A protein surface that mixes charged and hydrophobic side chains, some on helices and some on loops, poses a double problem: a binder has to cover the nonpolar groups while finding partners for the polar ones it cuts off from water. The site studied here, on the CATRA-Associated Small Protein domain-containing protein from Streptomyces, is such a surface.

Target sequence, possibly one domain of the protein: MAAEVLGDIPAWRLKQENWNAVGHGLEAMRRALAAGDAAGLRRAVADVEMAGPYRIVGLEDADLLPLPKECRERINELVHVLNSADPTDRAGGWTTPSGDSASSGAAG

Starting minibinder, 70 residues: SLFRELYEKFKEYLSEEDFEEVFSMVRDEEGSYREVVNYVEELLREKGASDSTLRKFIKFFKEVFKEIIQ

Here is the predicted structure of the unmutated complex.
Amino acid sequence: MAAEVLGDIPAWRLKQENWNAVGHGLEAMRRALAAGDAAGLRRAVADVEMAGPYRIVGLEDADLLPLPKECRERINELVHVLNSADPTDRAGGWTTPSGDSASSGAAG
Amino acid sequence: SLFRELYEKFKEYLSEEDFEEVFSMVRDEEGSYREVVNYVEELLREKGASDSTLRKFIKFFKEVFKEIIQ
């Protein structure tokens, strides 16, 4: 799912326009995760993949620009979010690390 | 629908059964966009599609994918 594409992106080499689209897609992924919007997350992942290399079966992958700093930071944040949500707490129906000082407004 | 248009434009390369399988893969989340594209590219290559044809298909397929997961 999202974790697989996030792991692939750092090796990508893309034109600037494609990196811009990747950056927008990463932001959309973050929003979808924060909102618990599974459909939105799927759309954002697809948008990122569509901006990436067209071919995996040996078509040319032009060496244009490496991963921009802004995209790297967004990827790191998303990986943290996914690791926090993935390990064990999904089954509990909560998506934030409750009790972990997860929010300053700690409801009880 | 865009899926029907894709079928009509590329039915010389893929059977109706192939198109239905691809549609089901997308609808049922049986792979990421990239995995589905890899599968379809392989099918098209086996049928003799040129690089130019593959690019046209993929460009159209992006819109079809978006429509299906909407």

Nothing here was measured: the structures were predicted, and every binding outcome was inferred from them.

In the starting model, binder helix 2 met target Arg42 through Val26 and Glu29. On binder helix 3, Tyr33 and Arg34 made backbone hydrogen bonds to target Glu49, while helix 4 ran along target Arg42, Arg43, Ala46, Met50 and Tyr54. In each round, a script mutated the best binder so far, called the reference, and the variant was compared with it.

## Round 1: Y33H and N38Y

Y33H and N38Y, both on helix 3, made a far poorer predicted binder. Tyr33 had rested against target Ala46, Glu49 and Met50, whereas Asn38 had no consistent partner. The smaller, more polar histidine may have covered that patch badly, but the variant could not be placed reliably, and neither mutation was tested alone.

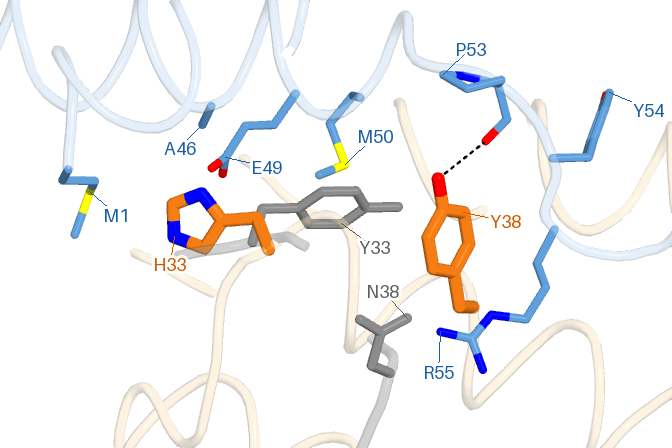
Y33H and N38Y near target Ala46, Glu49, Met50 and Tyr54, with old side chains in gray, new ones in orange and target residues in blue. Here and below, any dashes link polar atoms that lie close in one sampled model; the text goes by what most predictions agree on, which may be fewer bonds.

## Round 2: E29A and I69V

Pairing E29A on helix 2 with I69V on helix 4 was predicted to weaken binding greatly. Glu29 had formed a salt bridge with target Arg42, and Ile69 had lain against target Arg42 and Arg43. Removing a charge and trimming a hydrophobic side chain plausibly loosened the hold on these arginines, though no dependable model of the complex emerged to confirm it.

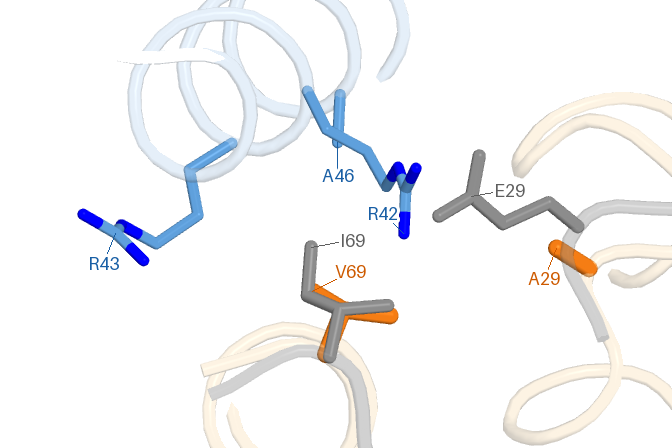
E29A and I69V beside target Arg42, Arg43 and Ala46.

## Round 3: R27L and E29Y

With R27L and E29Y on helix 2, the design was a much poorer predicted binder. Arg27 had made no regular contact with the target, while tyrosine at position 29 could not supply the negative charge that had paired with target Arg42. That loss is a possible cause, but the variant's placement was uncertain.

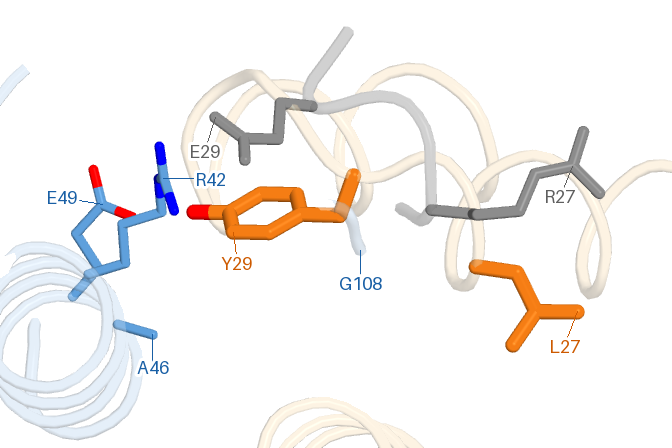
R27L and E29Y with target Arg42, Ala46 and Glu49.

## Round 4: R34N and K62Y

R34N on helix 3 and K62Y on helix 4 were predicted to weaken binding sharply. Arg34 had formed a salt bridge with target Asp8, and Lys62 had both leaned on and hydrogen-bonded to target Met50 and Tyr54. Asparagine lacks arginine's reach and charge, and a rigid ring cannot follow lysine's flexible path. Either could have mattered, as no convincing bound arrangement was found.

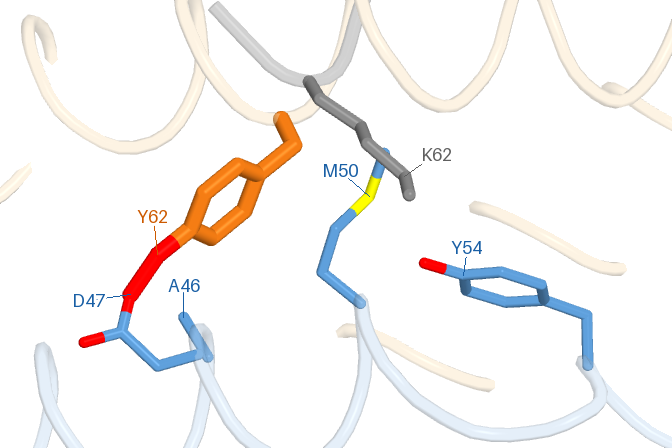
K62Y near target Ala46, Asp47, Met50 and Tyr54.

## Round 5: V26I and E29D

The helix 2 mutations V26I and E29D gave a better predicted binder, which replaced the starting design as the reference. Ile26 kept the backbone hydrogen bond to target Arg42, and Asp29 kept both the packing and the salt bridge with it. One side chain grew by a carbon and the other shrank by one, each retaining its chemical character. The unchanged contacts did not explain the gain.

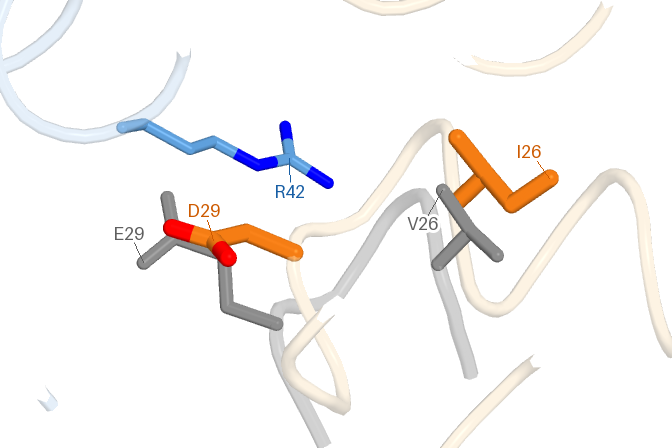
V26I and E29D around target Arg42.

## Round 6: V37L and L54M

V37L on helix 3 and L54M on helix 4 left predicted binding about the same, and neither was kept. Position 37 had no lasting target contact before or after. Met54 lay against target Ile56 as Leu54 had, suggesting that either hydrophobic side chain could serve in this background.

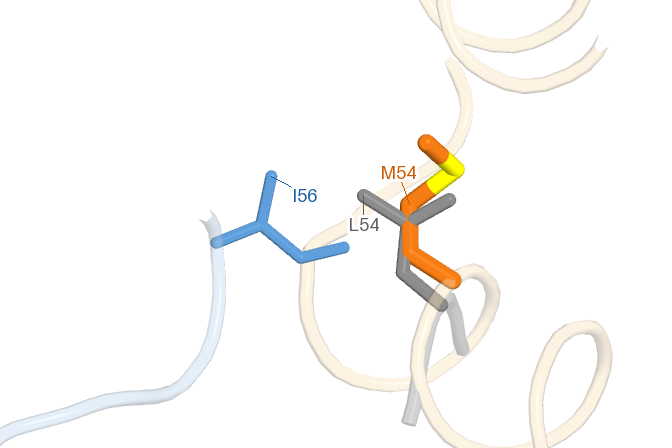
L54M next to target Ile56.

## Round 7: E41L and R55I

E41L on helix 3 and R55I on helix 4 were predicted to strengthen binding, and both joined V26I and E29D in the reference. Leu41 took over the glutamate's contact with target Ile56. Binder position 55, which had touched target Val57 as arginine, met target Leu59 as isoleucine. Nonpolar side chains probably suited this hydrophobic loop better than charges, which are costly to shield from water, although the two contributions could not be separated.

The interface also shifted elsewhere. Binder Gly31 gained a backbone hydrogen bond to target Arg42, while Asp29 lost its contacts with that arginine. Binder Arg34 and Val37 settled against target Glu49 and Tyr54, respectively.

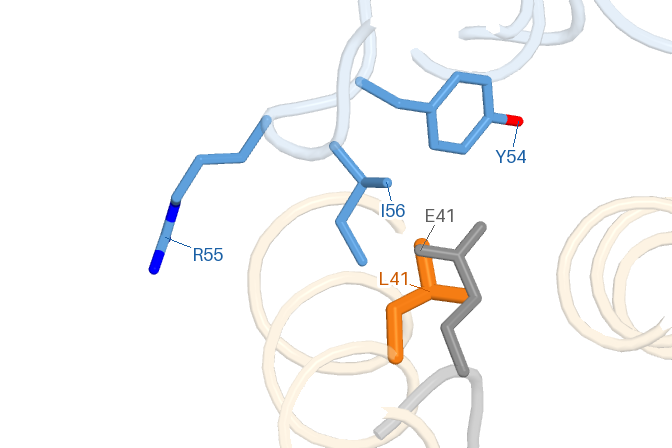
E41L beside target Tyr54, Arg55 and Ile56.

## Round 8: E42A and I58V

A much poorer predicted binder resulted from E42A on helix 3 and I58V on helix 4. Alanine removed the salt bridge from Glu42 to target Arg55. Val58 still reached target Tyr54, but binder Tyr33 lost its packing and hydrogen bond with that ring, so the pair may have left the target loop less well supported. At target Arg42, the Asp29 salt bridge returned and the Gly31 bond disappeared.

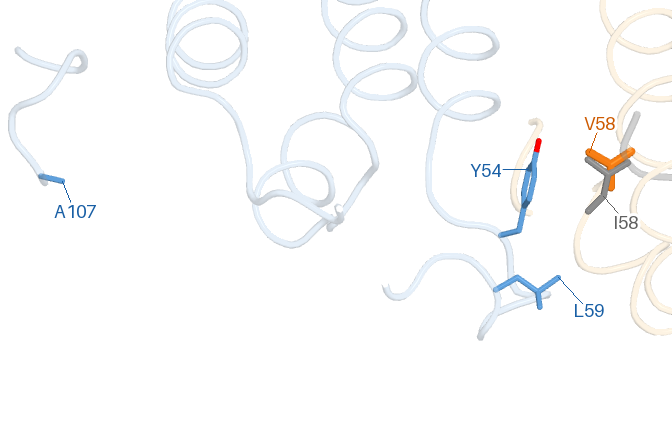
I58V with target Tyr54 and Leu59.

## Round 9: I55L and I69Y

The helix 4 pair I55L and I69Y was predicted to weaken binding severely. Leu55 preserved the contact with target Leu59, but Tyr69 lay on target Arg42 and Ala46 instead of Arg42 and Arg43. Binder Phe65 lost target Ala46, and the backbone bonds from Ile26 and Gly31 to target Arg42 were gone. This suggests crowding by the larger ring, without excluding a cost from I55L.

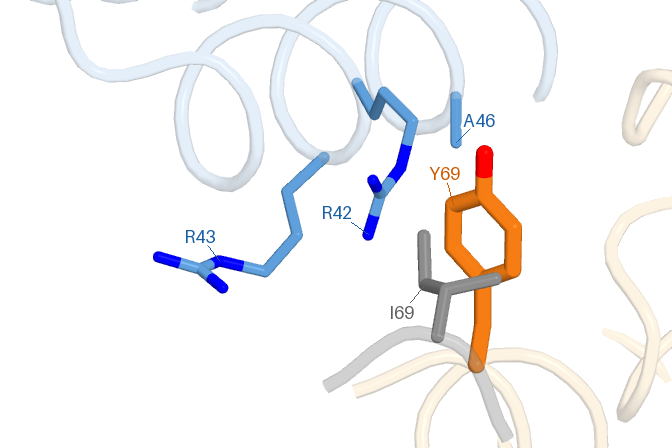
I69Y among target Arg42, Arg43 and Ala46.

## Round 10: R34Q and Q70D

R34Q on helix 3 and Q70D at the C-terminus produced a far poorer predicted binder. Gln34 hydrogen-bonded to the backbone of target Glu49 and Pro53 but, being neutral, gave up the salt bridge to target Asp8. Asp70 gained a salt bridge to target Arg43, and binder Tyr33 slipped off target Ala46. A new charge pair at the chain end apparently could not make up for the losses around helix 3.

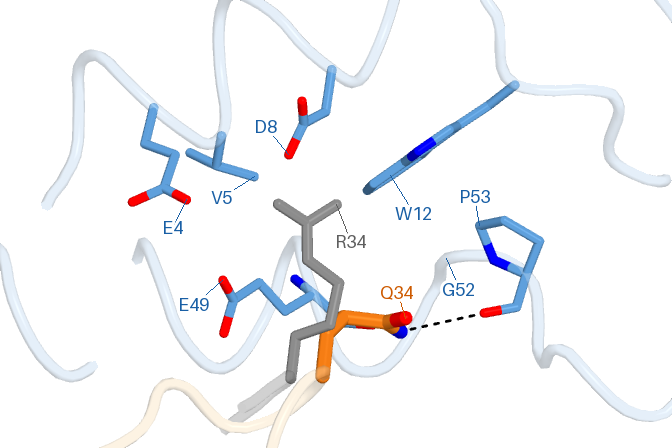
R34Q near target Asp8, Glu49 and Pro53.

## Round 11: Y33W and V64A

Y33W on helix 3, together with V64A on helix 4, was predicted to weaken binding greatly. Trp33 still covered target Glu49, Met50 and Tyr54, but lost target Ala46 and the hydrogen bond to Tyr54. Backbone bonds from binder Ile26, Gly31 and Arg34 also vanished. The bulky indole may have shifted the binder. Position 64 had no persistent target contact, though shrinking it could have disturbed the binder's own packing.

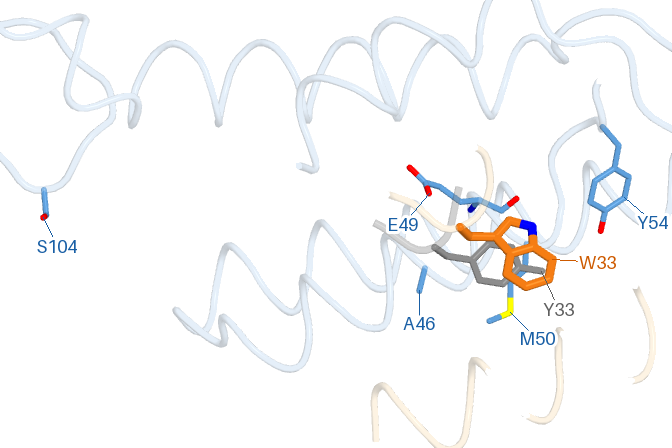
Y33W with target Ala46, Glu49, Met50 and Tyr54.

## Round 12: Y33F and L54M

The variant carrying Y33F and L54M was a much poorer predicted binder. Without the tyrosine hydroxyl, Phe33 could not hydrogen-bond to target Tyr54, and its packing shrank to target Glu49 and Met50. Binder Met54 lost touch with target Ile56, and Gly31 lost its bond to target Arg42. Because L54M had been tolerated in round 6, Y33F is the likelier cause, although the background differed.

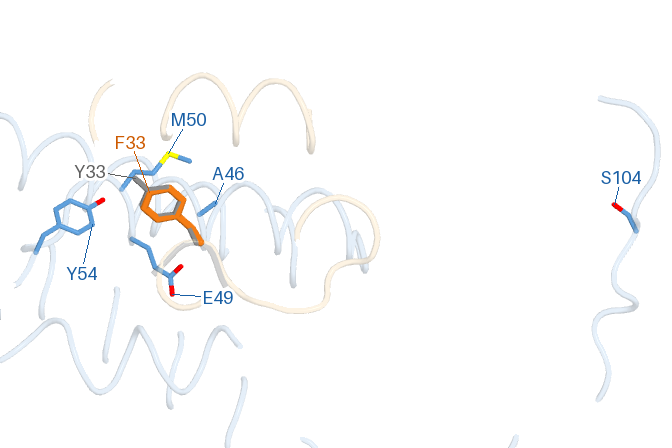
Y33F beside target Ala46, Glu49, Met50 and Tyr54.

## Round 13: Y33F and L54V

Combining Y33F with L54V was also predicted to weaken binding by a large margin. Here Val54 stayed on target Ile56 and Phe33 stayed against target Tyr54. The hydroxyl's hydrogen bond, the contact with target Ala46 and the Gly31 bond were again missing. Taken with round 12, this points to a role for the Tyr33 hydroxyl, though Y33F was never tried alone.

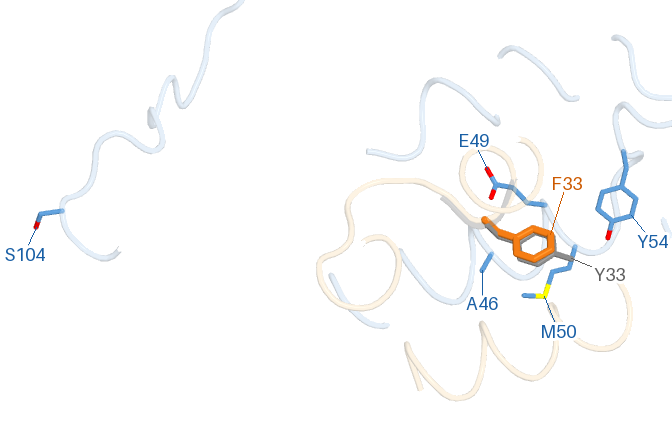
Y33F shown with target Ala46, Glu49, Met50 and Tyr54.

## Round 14: D51E and Q70K

Predicted binding was essentially unchanged by D51E on helix 4 and Q70K at the C-terminus, so the round 7 reference stood. Asp51 had only grazed target Leu59, while the longer Glu51 hydrogen-bonded to the backbone of target Gly58. Lys70, like the glutamine, merely brushed target Arg43. The Asp29 salt bridge returned, but binder Gly31, Asn38 and Ile55 lost their respective contacts with target Arg42, Arg55 and Leu59. Gains and losses may have cancelled.

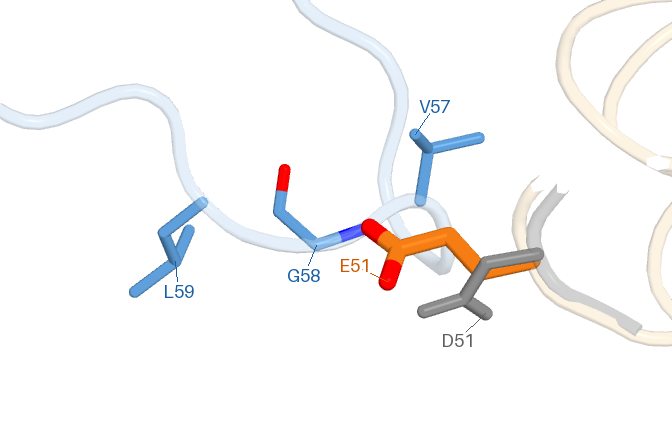
D51E by target Val57, Gly58 and Leu59.

## Round 15: V37I and K62V

V37I on helix 3 and K62V on helix 4 yielded a far poorer predicted binder. In the reference, Val37 sat against target Tyr54 and Lys62 against target Met50. Isoleucine may have crowded the tyrosine, or valine may have been too short to replace lysine's hydrocarbon stem. The modelled complex was too uncertain to distinguish these possibilities.

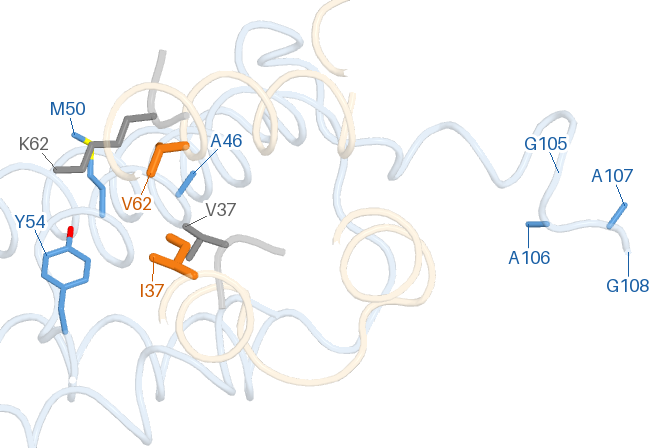
V37I and K62V near target Ala46, Met50 and Tyr54.

## Round 16: E30D and I69A

E30D, in the loop after helix 2, and I69A on helix 4 were predicted to weaken binding substantially. Position 30 was marginal to the interface with either acid. Ala69, however, only skimmed target Arg43, where isoleucine had rested on both Arg42 and Arg43. The Ile26 and Gly31 bonds to target Arg42 were lost too. Missing hydrophobic bulk at position 69 seems the likelier explanation, and new contacts with target Pro53 and Leu59 did not compensate.

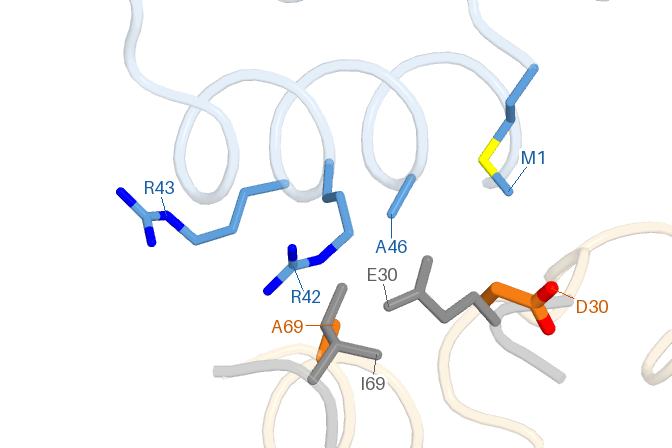
E30D and I69A with target Met1, Arg42, Arg43 and Ala46.

## Round 17: K62A and K66A

Shortening two helix 4 lysines through K62A and K66A made the design a much poorer predicted binder. Both had lain against target Met50, and the variant had no trustworthy position on the target. Lysine carries a long nonpolar chain beneath its charge, so the alanines probably removed useful cover from the methionine.

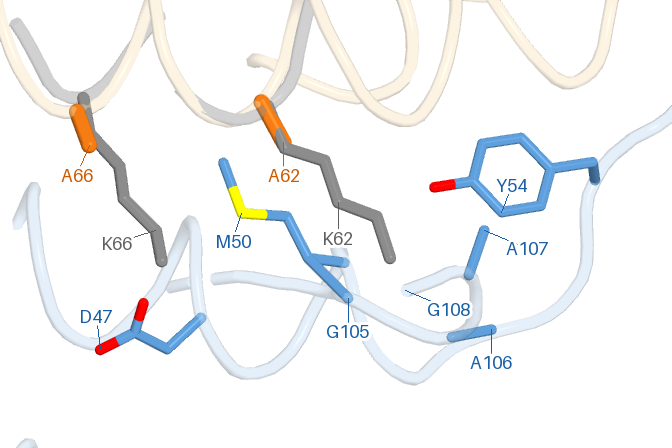
K62A and K66A, overlaid on the reference's pose, near target Asp47, Met50 and Tyr54.

## Round 18: I55E and I58M

I55E and I58M, both on helix 4, were predicted to weaken binding heavily. Glu55 left target Leu59 and made only glancing contact with target Ile56 and Val57, consistent with a charge being ill suited to that stretch. Met58 reached target Tyr54 and Ile56, but binder Tyr33 lost its hold on Tyr54, as it had when position 58 changed in round 8.

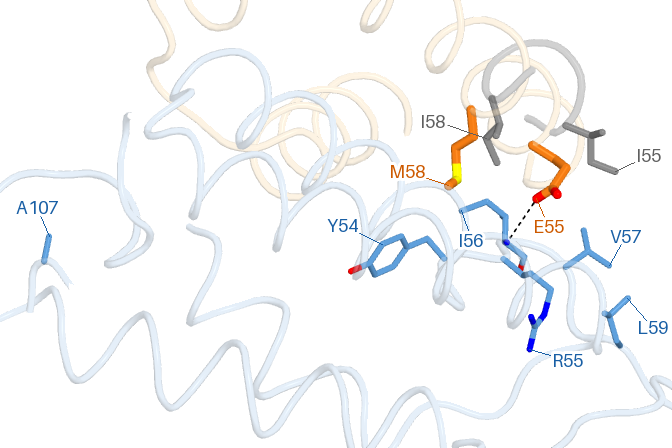
I55E and I58M alongside target Tyr54, Ile56, Val57 and Leu59.

## The resulting design

The best design overall was the round 7 reference, carrying V26I, E29D, E41L and R55I. It was a far better predicted binder than the starting design, and its interface was modelled with confidence.

Final sequence: SLFRELYEKFKEYLSEEDFEEVFSMIRDDEGSYREVVNYVLELLREKGASDSTLIKFIKFFKEVFKEIIQ

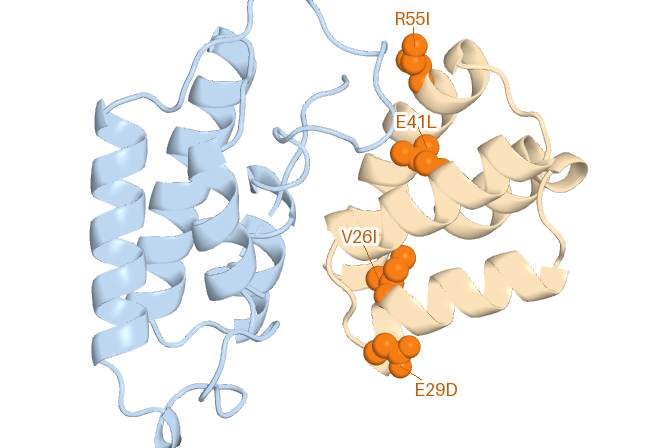
The whole final complex, with the target in pale blue, the binder in pale orange and side chains that differ from the start as orange spheres.

## What this target wants from a binder

Because mutations came in pairs, preferences at single positions remain inferences. At the center, the predictions favored binder Tyr33, whose ring spanned target Ala46, Glu49, Met50 and Tyr54 and whose hydroxyl bonded to Tyr54. Around it, binder Val37 and Ile58 supported target Tyr54, while Lys62, Phe65 and Lys66 covered target Met50 with long or aromatic side chains.

Toward target Ile56 and Leu59, the predictions favored aliphatic residues at binder positions 41, 54 and 55. They also favored keeping complementary charges, with binder Arg34 facing target Asp8 and binder Glu42 facing target Arg55. Near target Arg42 and Arg43, the preferred combination was binder Ile26, Asp29 and Ile69, with backbone hydrogen bonds to Arg42. The Asp29 salt bridge itself appeared dispensable.

The models argued against replacing Tyr33, even with another aromatic residue, against shrinking or enlarging Ile69, and against shortening the lysines over target Met50. They likewise disfavored designs that neutralized Arg34 or Glu42, replaced Ile58, or put a charge at binder position 55 beside the target's hydrophobic loop.